Mutating a minibinder against an ATP-grasp domain-containing protein

The target was an ATP-grasp domain-containing protein from Nitrosopumilus sp.

Target sequence: MITGSEEVILGIKRDPSFGPVLMFGLGGIYVEIFKDISFGVAPLSYKEARKMIEKTSAYRILKGSRGRAPRDIDKIVDSLIRLGQLAIDYPQIQELDINPLFVLDEGQGSIIGDARMLLKN

Starting minibinder: MKVKFLEPYIEFYEKTGGNKEIIIMFKEGVGTFDDPAVSAVIIKDLDTDEPPKEYKVDNFEEYEELMEELAQ

Predicted starting complex, target first:
Amino acid sequence: MITGSEEVILGIKRDPSFGPVLMFGLGGIYVEIFKDISFGVAPLSYKEARKMIEKTSAYRILKGSRGRAPRDIDKIVDSLIRLGQLAIDYPQIQELDINPLFVLDEGQGSIIGDARMLLKN
Amino acid sequence: MKVKFLEPYIEFYEKTGGNKEIIIMFKEGVGTFDDPAVSAVIIKDLDTDEPPKEYKVDNFEEYEELMEELAQ
Repeated sequence: MITGSEEVILGIKRDPSFGPVLMFGLGGIYVEIFKDISFGVAPLSYKEARKMIEKTSAYRILKGSRGRAPRDIDKIVDSLIRLGQLAIDYPQIQELDINPLFVLDEGQGSIIGDARMLLKN
Repeated sequence: MKVKFLEPYIEFYEKTGGNKEIIIMFKEGVGTFDDPAVSAVIIKDLDTDEPPKEYKVDNFEEYEELMEELAQ
């Protein structure tokens, strides 16, 4: 367990109509129980990636509360943008999941748990 | 724009091809997007009945070397 972090999930999937699609959500039971997942079509601008985060209930947790600092939302945005470009550059990546990504306090970045990929010809 | 922990595997895949599932594992509490601390790679060749193979590494340089060796 990483103290002072929130767990999120980032992902890549491919849609027959839209092509590569990025996914974002809170980790743990929130994804399974609340199905609180947002999507964005690659490539993502900063504004588009940030909106993906803001649309989920995760945003209220990540932006902090009274007496608790916000998490590093800008690093999540950066990661989504980079994964979006990756999906464009490498069509052989059919699926990718980063689960969990441990998001630290604002300005402190994030720590990767595991990355899983499905590569197909 | 690059995703550093994927580059060695993508290069491996470009040489070998096929349908694969990979899990890249990172040292707990250490690896970042820009300085990944890879600890293991698990590769399943989806075109065969062989079980997934786990390869442990101590650092990113060993991960790079492993992927080059497996591409041979």

All structures and binding effects described here came from computation, not measurement.

Step 1. V3K+M25H scored above the starting design and became the reference, the best design so far and the basis for further mutations. On the binder's strand, Met25 had only grazed target Asp114, whereas His25 packed against it and made a hydrogen bond. In the N-terminal loop, Lys3 gave up valine's contacts with target Arg82 and Leu86. A hydrogen-bond donor plausibly suited the aspartate, but neither mutation was tested alone.

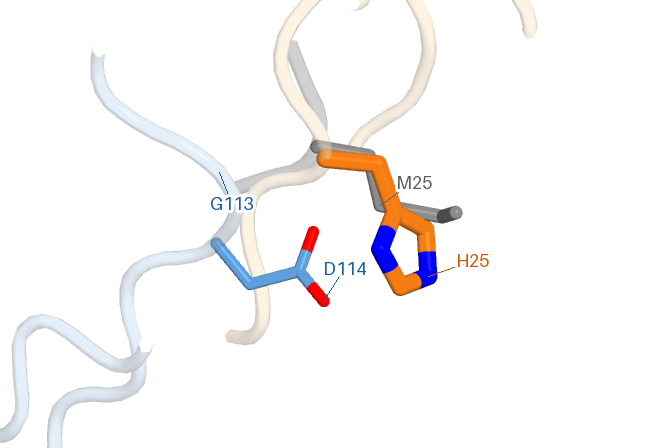
M25H beside target Gly113 and Asp114, with the old side chain gray, the new one orange and target residues blue. Here and below, any dashes link polar atoms that lie close in one sampled model; some don't hold up in repeat predictions, and the text doesn't count them.

Step 2. Y13M, in the binder's helix, made the modelled interaction much weaker. Tyrosine had lain against target Gln92, Leu119 and Lys120 and hydrogen-bonded to Lys120 and Asn121; methionine only rested on Asn121. Losing the ring and its hydroxyl probably mattered in this background.

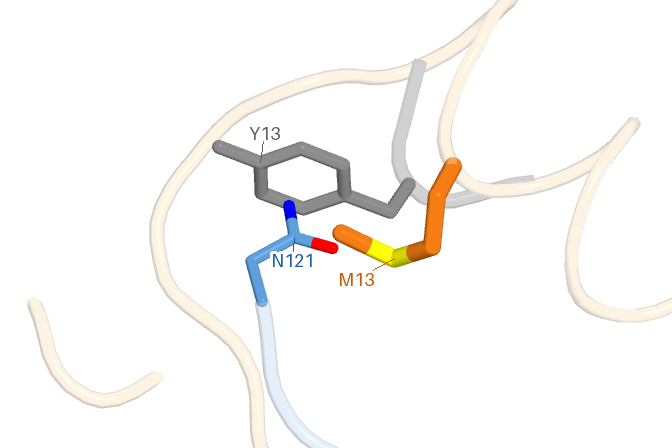
Y13M near target Asn121, with the old binder laid onto the new pose.

Step 3. L6E+Y13F+E28G+F33R was far inferior by the score. Binder Glu6 traded leucine's hydrophobic contacts for a salt bridge with target Arg82, and binder Arg33 lost phenylalanine's packing on target Ser79, Arg82, Leu83 and Ile112. The binder shifted, its Phe13 settling near target Leu86 and Tyr90, and positions 13 and 28 lost their hydrogen bonds. Placing charges on largely nonpolar patches may have contributed.

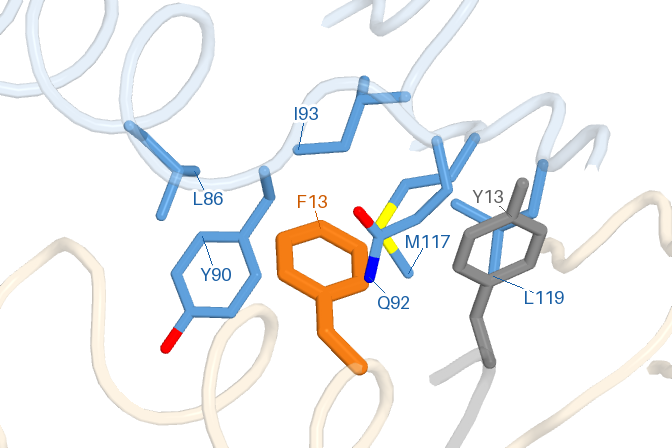
Y13F among target Leu86, Tyr90, Ile93, Met117 and Leu119, with the old binder superimposed.

Step 4. Y13M+I23T scored below the reference. Binder Met13 hardly reached target Asn121, while Thr23 in the strand leaned on target Arg116 as isoleucine had. The pose moved, taking binder Leu6 from target Leu86 to Tyr90 and Leu119. The drop was smaller than with Y13M alone, suggesting that threonine softened it.

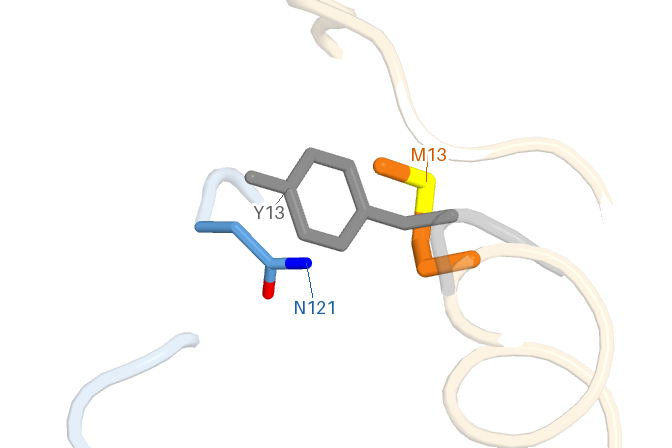
Y13M and target Asn121, with the old binder overlaid on the new pose.

Step 5. I10E+I22L+I24V+F26Y fell far below the reference. No reliable pose emerged, so only the old contacts could be read. Binder Ile10 had touched target Tyr90, Gln92, Ile93 and Met117, an unlikely home for a charge. The other three positions had paired the binder's strand with the backbone of target Met117, Ala115 and Gly113.

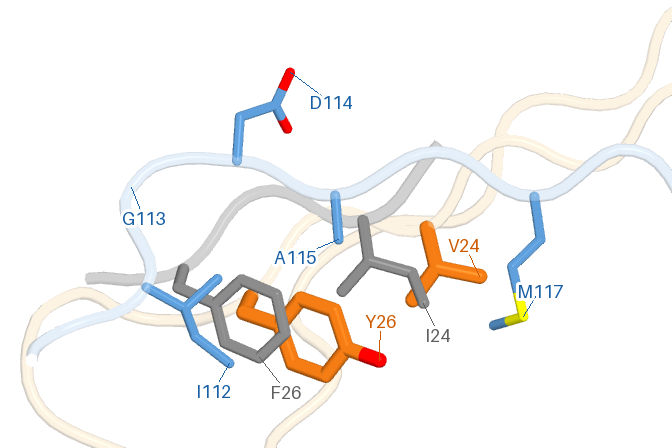
F26Y and I24V with target Ile112, Gly113, Asp114, Ala115 and Met117.

Step 6. With E7P, the modelled interaction got much weaker. Binder Glu7 had packed against target Leu86 and Tyr90, and proline held neither contact. Proline also lacks the amide hydrogen used in helical hydrogen bonds, so it may have strained the binder's helix.

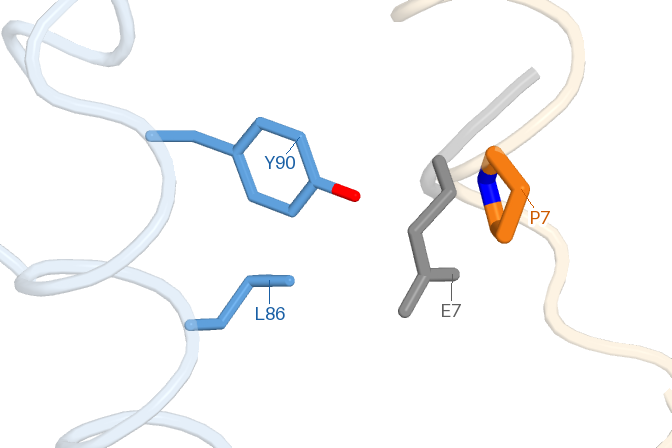
E7P opposite target Leu86 and Tyr90.

Step 7. I10L+N19R scored far below the reference. Binder Leu10 kept target Tyr90 and Gln92 but lost Ile93 and Met117. In the binder's following loop, Arg19 lost asparagine's packing on target Lys120 and its hydrogen bond to the Asn121 backbone. Either loss could have contributed to the accompanying shift in pose.

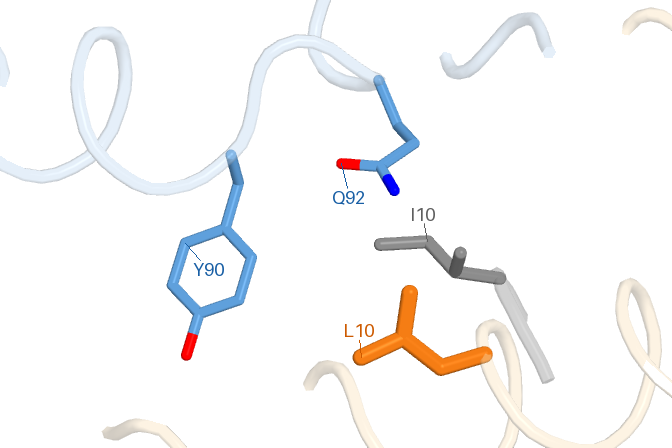
I10L beside target Tyr90 and Gln92, with the old binder superimposed.

Step 8. By the score, G18L+H25F+F26Y+V30A was greatly inferior. Binder Phe25 still touched target Asp114 but could not replace histidine's hydrogen bond, and binder Tyr26 kept its backbone bond while packing only on target Ile112. Binder Leu18 reached target Lys120 and Asn121 as its neighbour Asn19 let go of them; Ala30 stayed peripheral. The lost polar contacts were a possible cause.

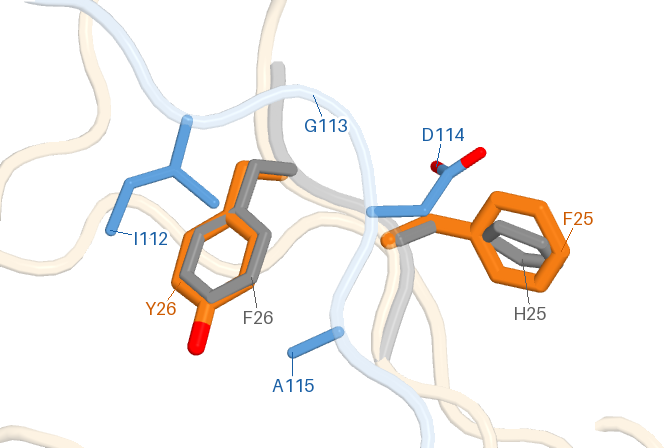
F26Y and H25F along target Ile112, Gly113, Asp114 and Ala115.

Step 9. H25K+G29W weakened the modelled interaction sharply. Despite its complementary charge, binder Lys25 made no salt bridge with target Asp114, and histidine's hydrogen bond was gone. Binder Trp29 added a loop contact with target Ile112, while binder Glu7 lost target Leu86 and Tyr90. The added bulk apparently did not offset these losses.

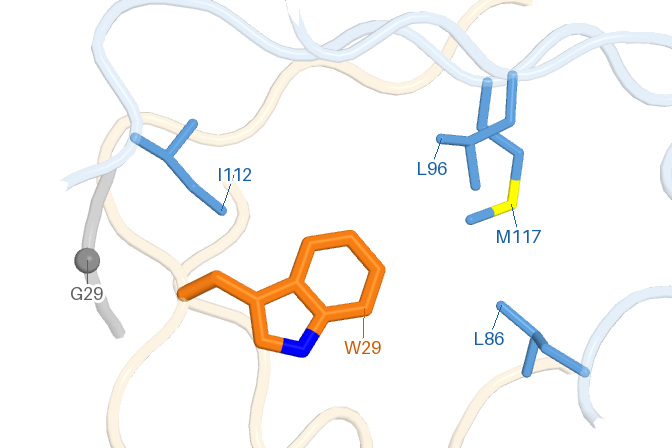
G29W with target Leu86, Leu96, Ile112 and Met117, the old binder overlaid.

Step 10. L6M+H25S+E28D+F33V scored far below the reference. Binder Met6 preserved leucine's contacts and Ser25 still hydrogen-bonded to target Asp114, but the shorter Asp28 lost a bond to the backbone of target Met1. Binder Val33 retained only target Ile112, so valine was probably too small to span the patch that phenylalanine had covered.

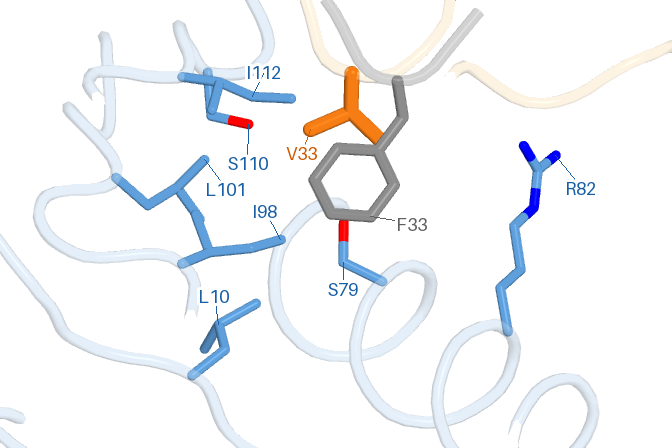
F33V amid target Ser79, Arg82, Ile98, Leu101 and Ile112.

Step 11. K20Y strengthened the modelled interaction and was carried into the reference. Both residues, on the binder's strand, made the same backbone hydrogen bond with target Leu119, so local contacts did not explain the gain. Elsewhere, binder Lys3 gained a salt bridge with target Asp89 and binder Glu7 a hydrogen bond with target Tyr90, while some helix packing was lost.

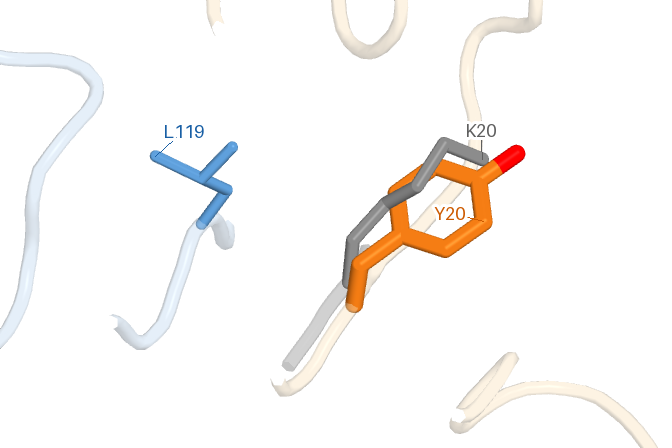
K20Y next to target Leu119.

Step 12. E7L+Y13M+I23T+G31S was superior by the score and became the reference. Binder Leu7 replaced a hydrogen bond to target Tyr90 with nonpolar packing, and binder Ser31 made a backbone hydrogen bond with target Ile112. Binder Met13 now lay against target Gln92, Leu119, Lys120 and Asn121, while position 23 stayed marginal. Because Y13M+I23T had lost in step 4, its effect seemed to depend on context, here E7L, G31S or the earlier K20Y.

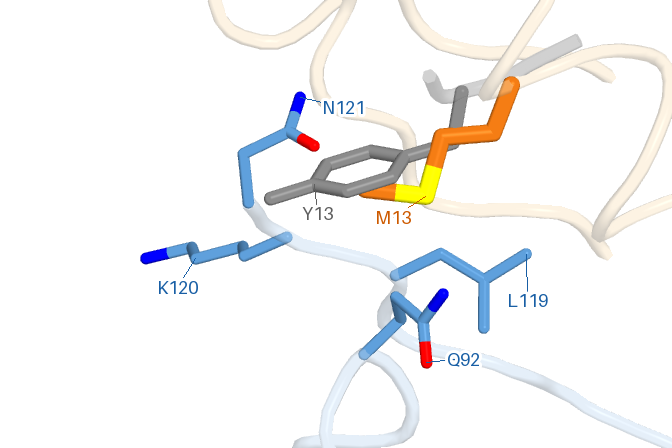
Y13M with target Gln92, Leu119, Lys120 and Asn121.

Step 13. L7I+G17Q+G29R+F33Y came in far below the new reference. The pose shifted, and binder Tyr33 kept none of phenylalanine's contacts with target Ser79, Ile98, Leu101 and Ile112, perhaps because a hydroxyl fitted that mostly hydrophobic pocket poorly. Binder Ile7 only brushed target Tyr90, and the new loop side chains at 17 and 29 scarcely engaged.

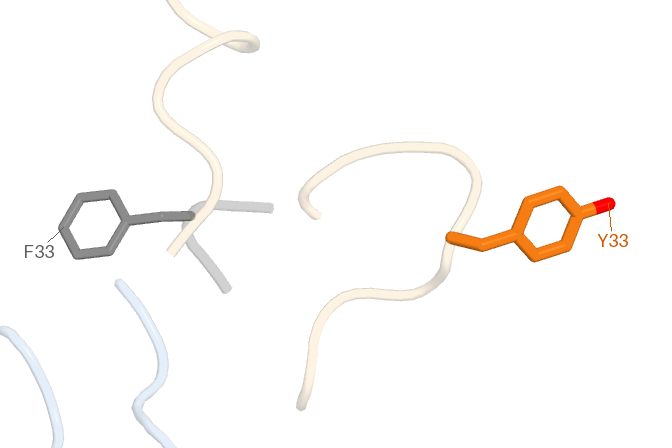
F33Y with the old binder overlaid and no target residue near enough to draw.

Step 14. F5W+N19E+T32I+F33Y left the modelled interaction much weaker. Binder Tyr33 again missed the pocket, this time meeting target Lys75 and hydrogen-bonding to Asp78. The bulkier binder Trp5 kept target Met117 but lost Ile98, Ile112 and Ala115. Binder Glu19 preserved the earlier contacts and Ile32 stayed marginal, making the aromatic swaps the likelier causes.

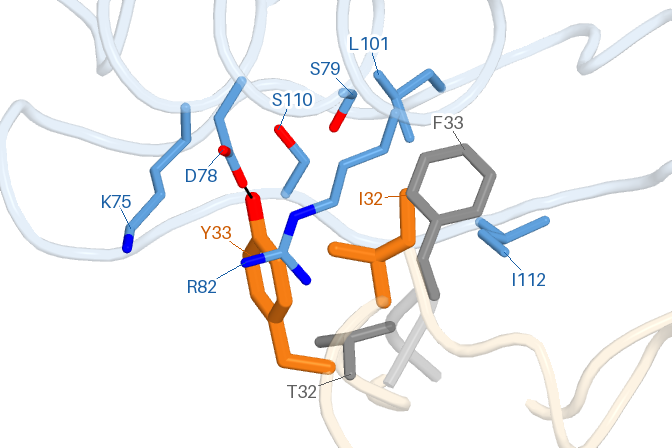
F33Y and T32I near target Lys75, Asp78, Ser79, Leu101 and Ile112, the old binder superimposed.

Step 15. G18L+N19L+F26L+E28Y proved far inferior by the score, and the binder could not be placed with confidence. Its Gly18 and Asn19 had hydrogen-bonded to target Asn121, its Phe26 had covered target Ile112, Asp114 and Ala115, and its Glu28 had been peripheral. Disturbing both ends of the strand together may have undermined the pairing.

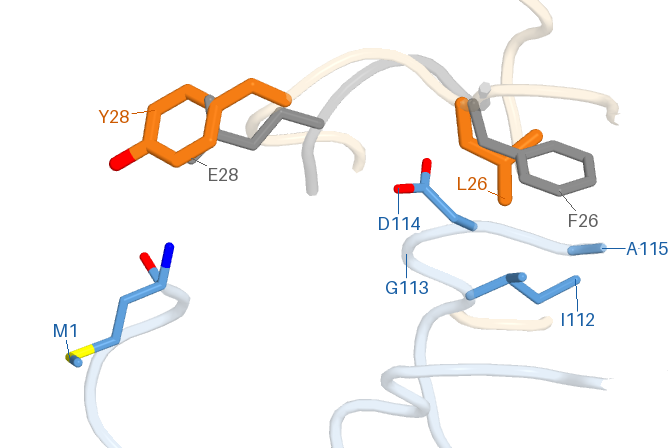
F26L and E28Y near target Met1 and Ile112 through Ala115, with the variant laid onto the earlier pose.

Step 16. Y20K, reversing step 11, scored far below the reference. The backbone bond to target Leu119 persisted, but binder Lys2 lost target Leu86 and Tyr90, and binder Phe5 lost target Ile98. Tyrosine was thus favored in two backgrounds. Its greater tendency to form strands might explain this, as its direct contacts did not.

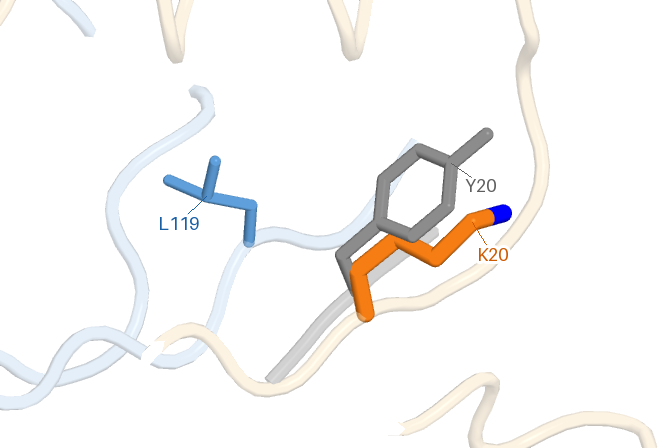
Y20K next to target Leu119.

Step 17. F33L was inferior by the score. Binder Leu33 held target Ile98, Leu101 and Ile112 but not Ser79, and binder Met1 came off the target's helix. Leucine seemed to supply suitable hydrophobic chemistry without the reach of the ring.

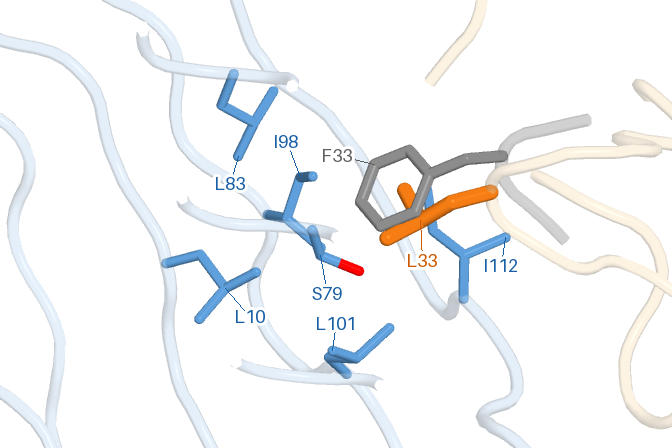
F33L among target Ser79, Leu83, Ile98, Leu101 and Ile112.

The best design was the reference from step 12, carrying V3K+E7L+Y13M+K20Y+I23T+M25H+G31S. It scored far above the start, and its interface was predicted with confidence.

Final minibinder: MKKKFLLPYIEFMEKTGGNYEITIHFKEGVSTFDDPAVSAVIIKDLDTDEPPKEYKVDNFEEYEELMEELAQ

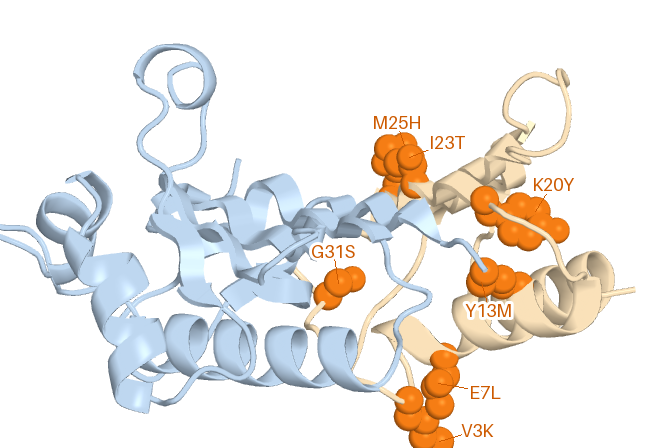
The final complex, with the target pale blue, the binder pale orange and side chains that differ from the start as orange spheres.

The predictions favored a binder strand whose positions 20, 22 and 24 paired with the backbone of target Leu119, Met117 and Ala115. Along it they favored tyrosine at 20, with Glu21 facing target Arg116, His25 hydrogen-bonding to target Asp114 and Phe26 covering target Ile112. Hydrophobic helix residues at binder positions 5, 6, 7 and 10 covered the surface around target Leu86, Tyr90 and Met117, while binder Gly18 and Asn19 held the end of the target chain. Binder position 13 accepted methionine only alongside other mutations. At binder position 33, phenylalanine was preferred to leucine for the pocket around target Ile98, Leu101 and Ile112.

The predictions disfavored proline at binder position 7 and lysine at 20. Less certainly, since these mutations came in groups, they argued against charges at 6, 10, 25 and 33, tyrosine or valine at 33, and replacing binder Phe5 or Phe26.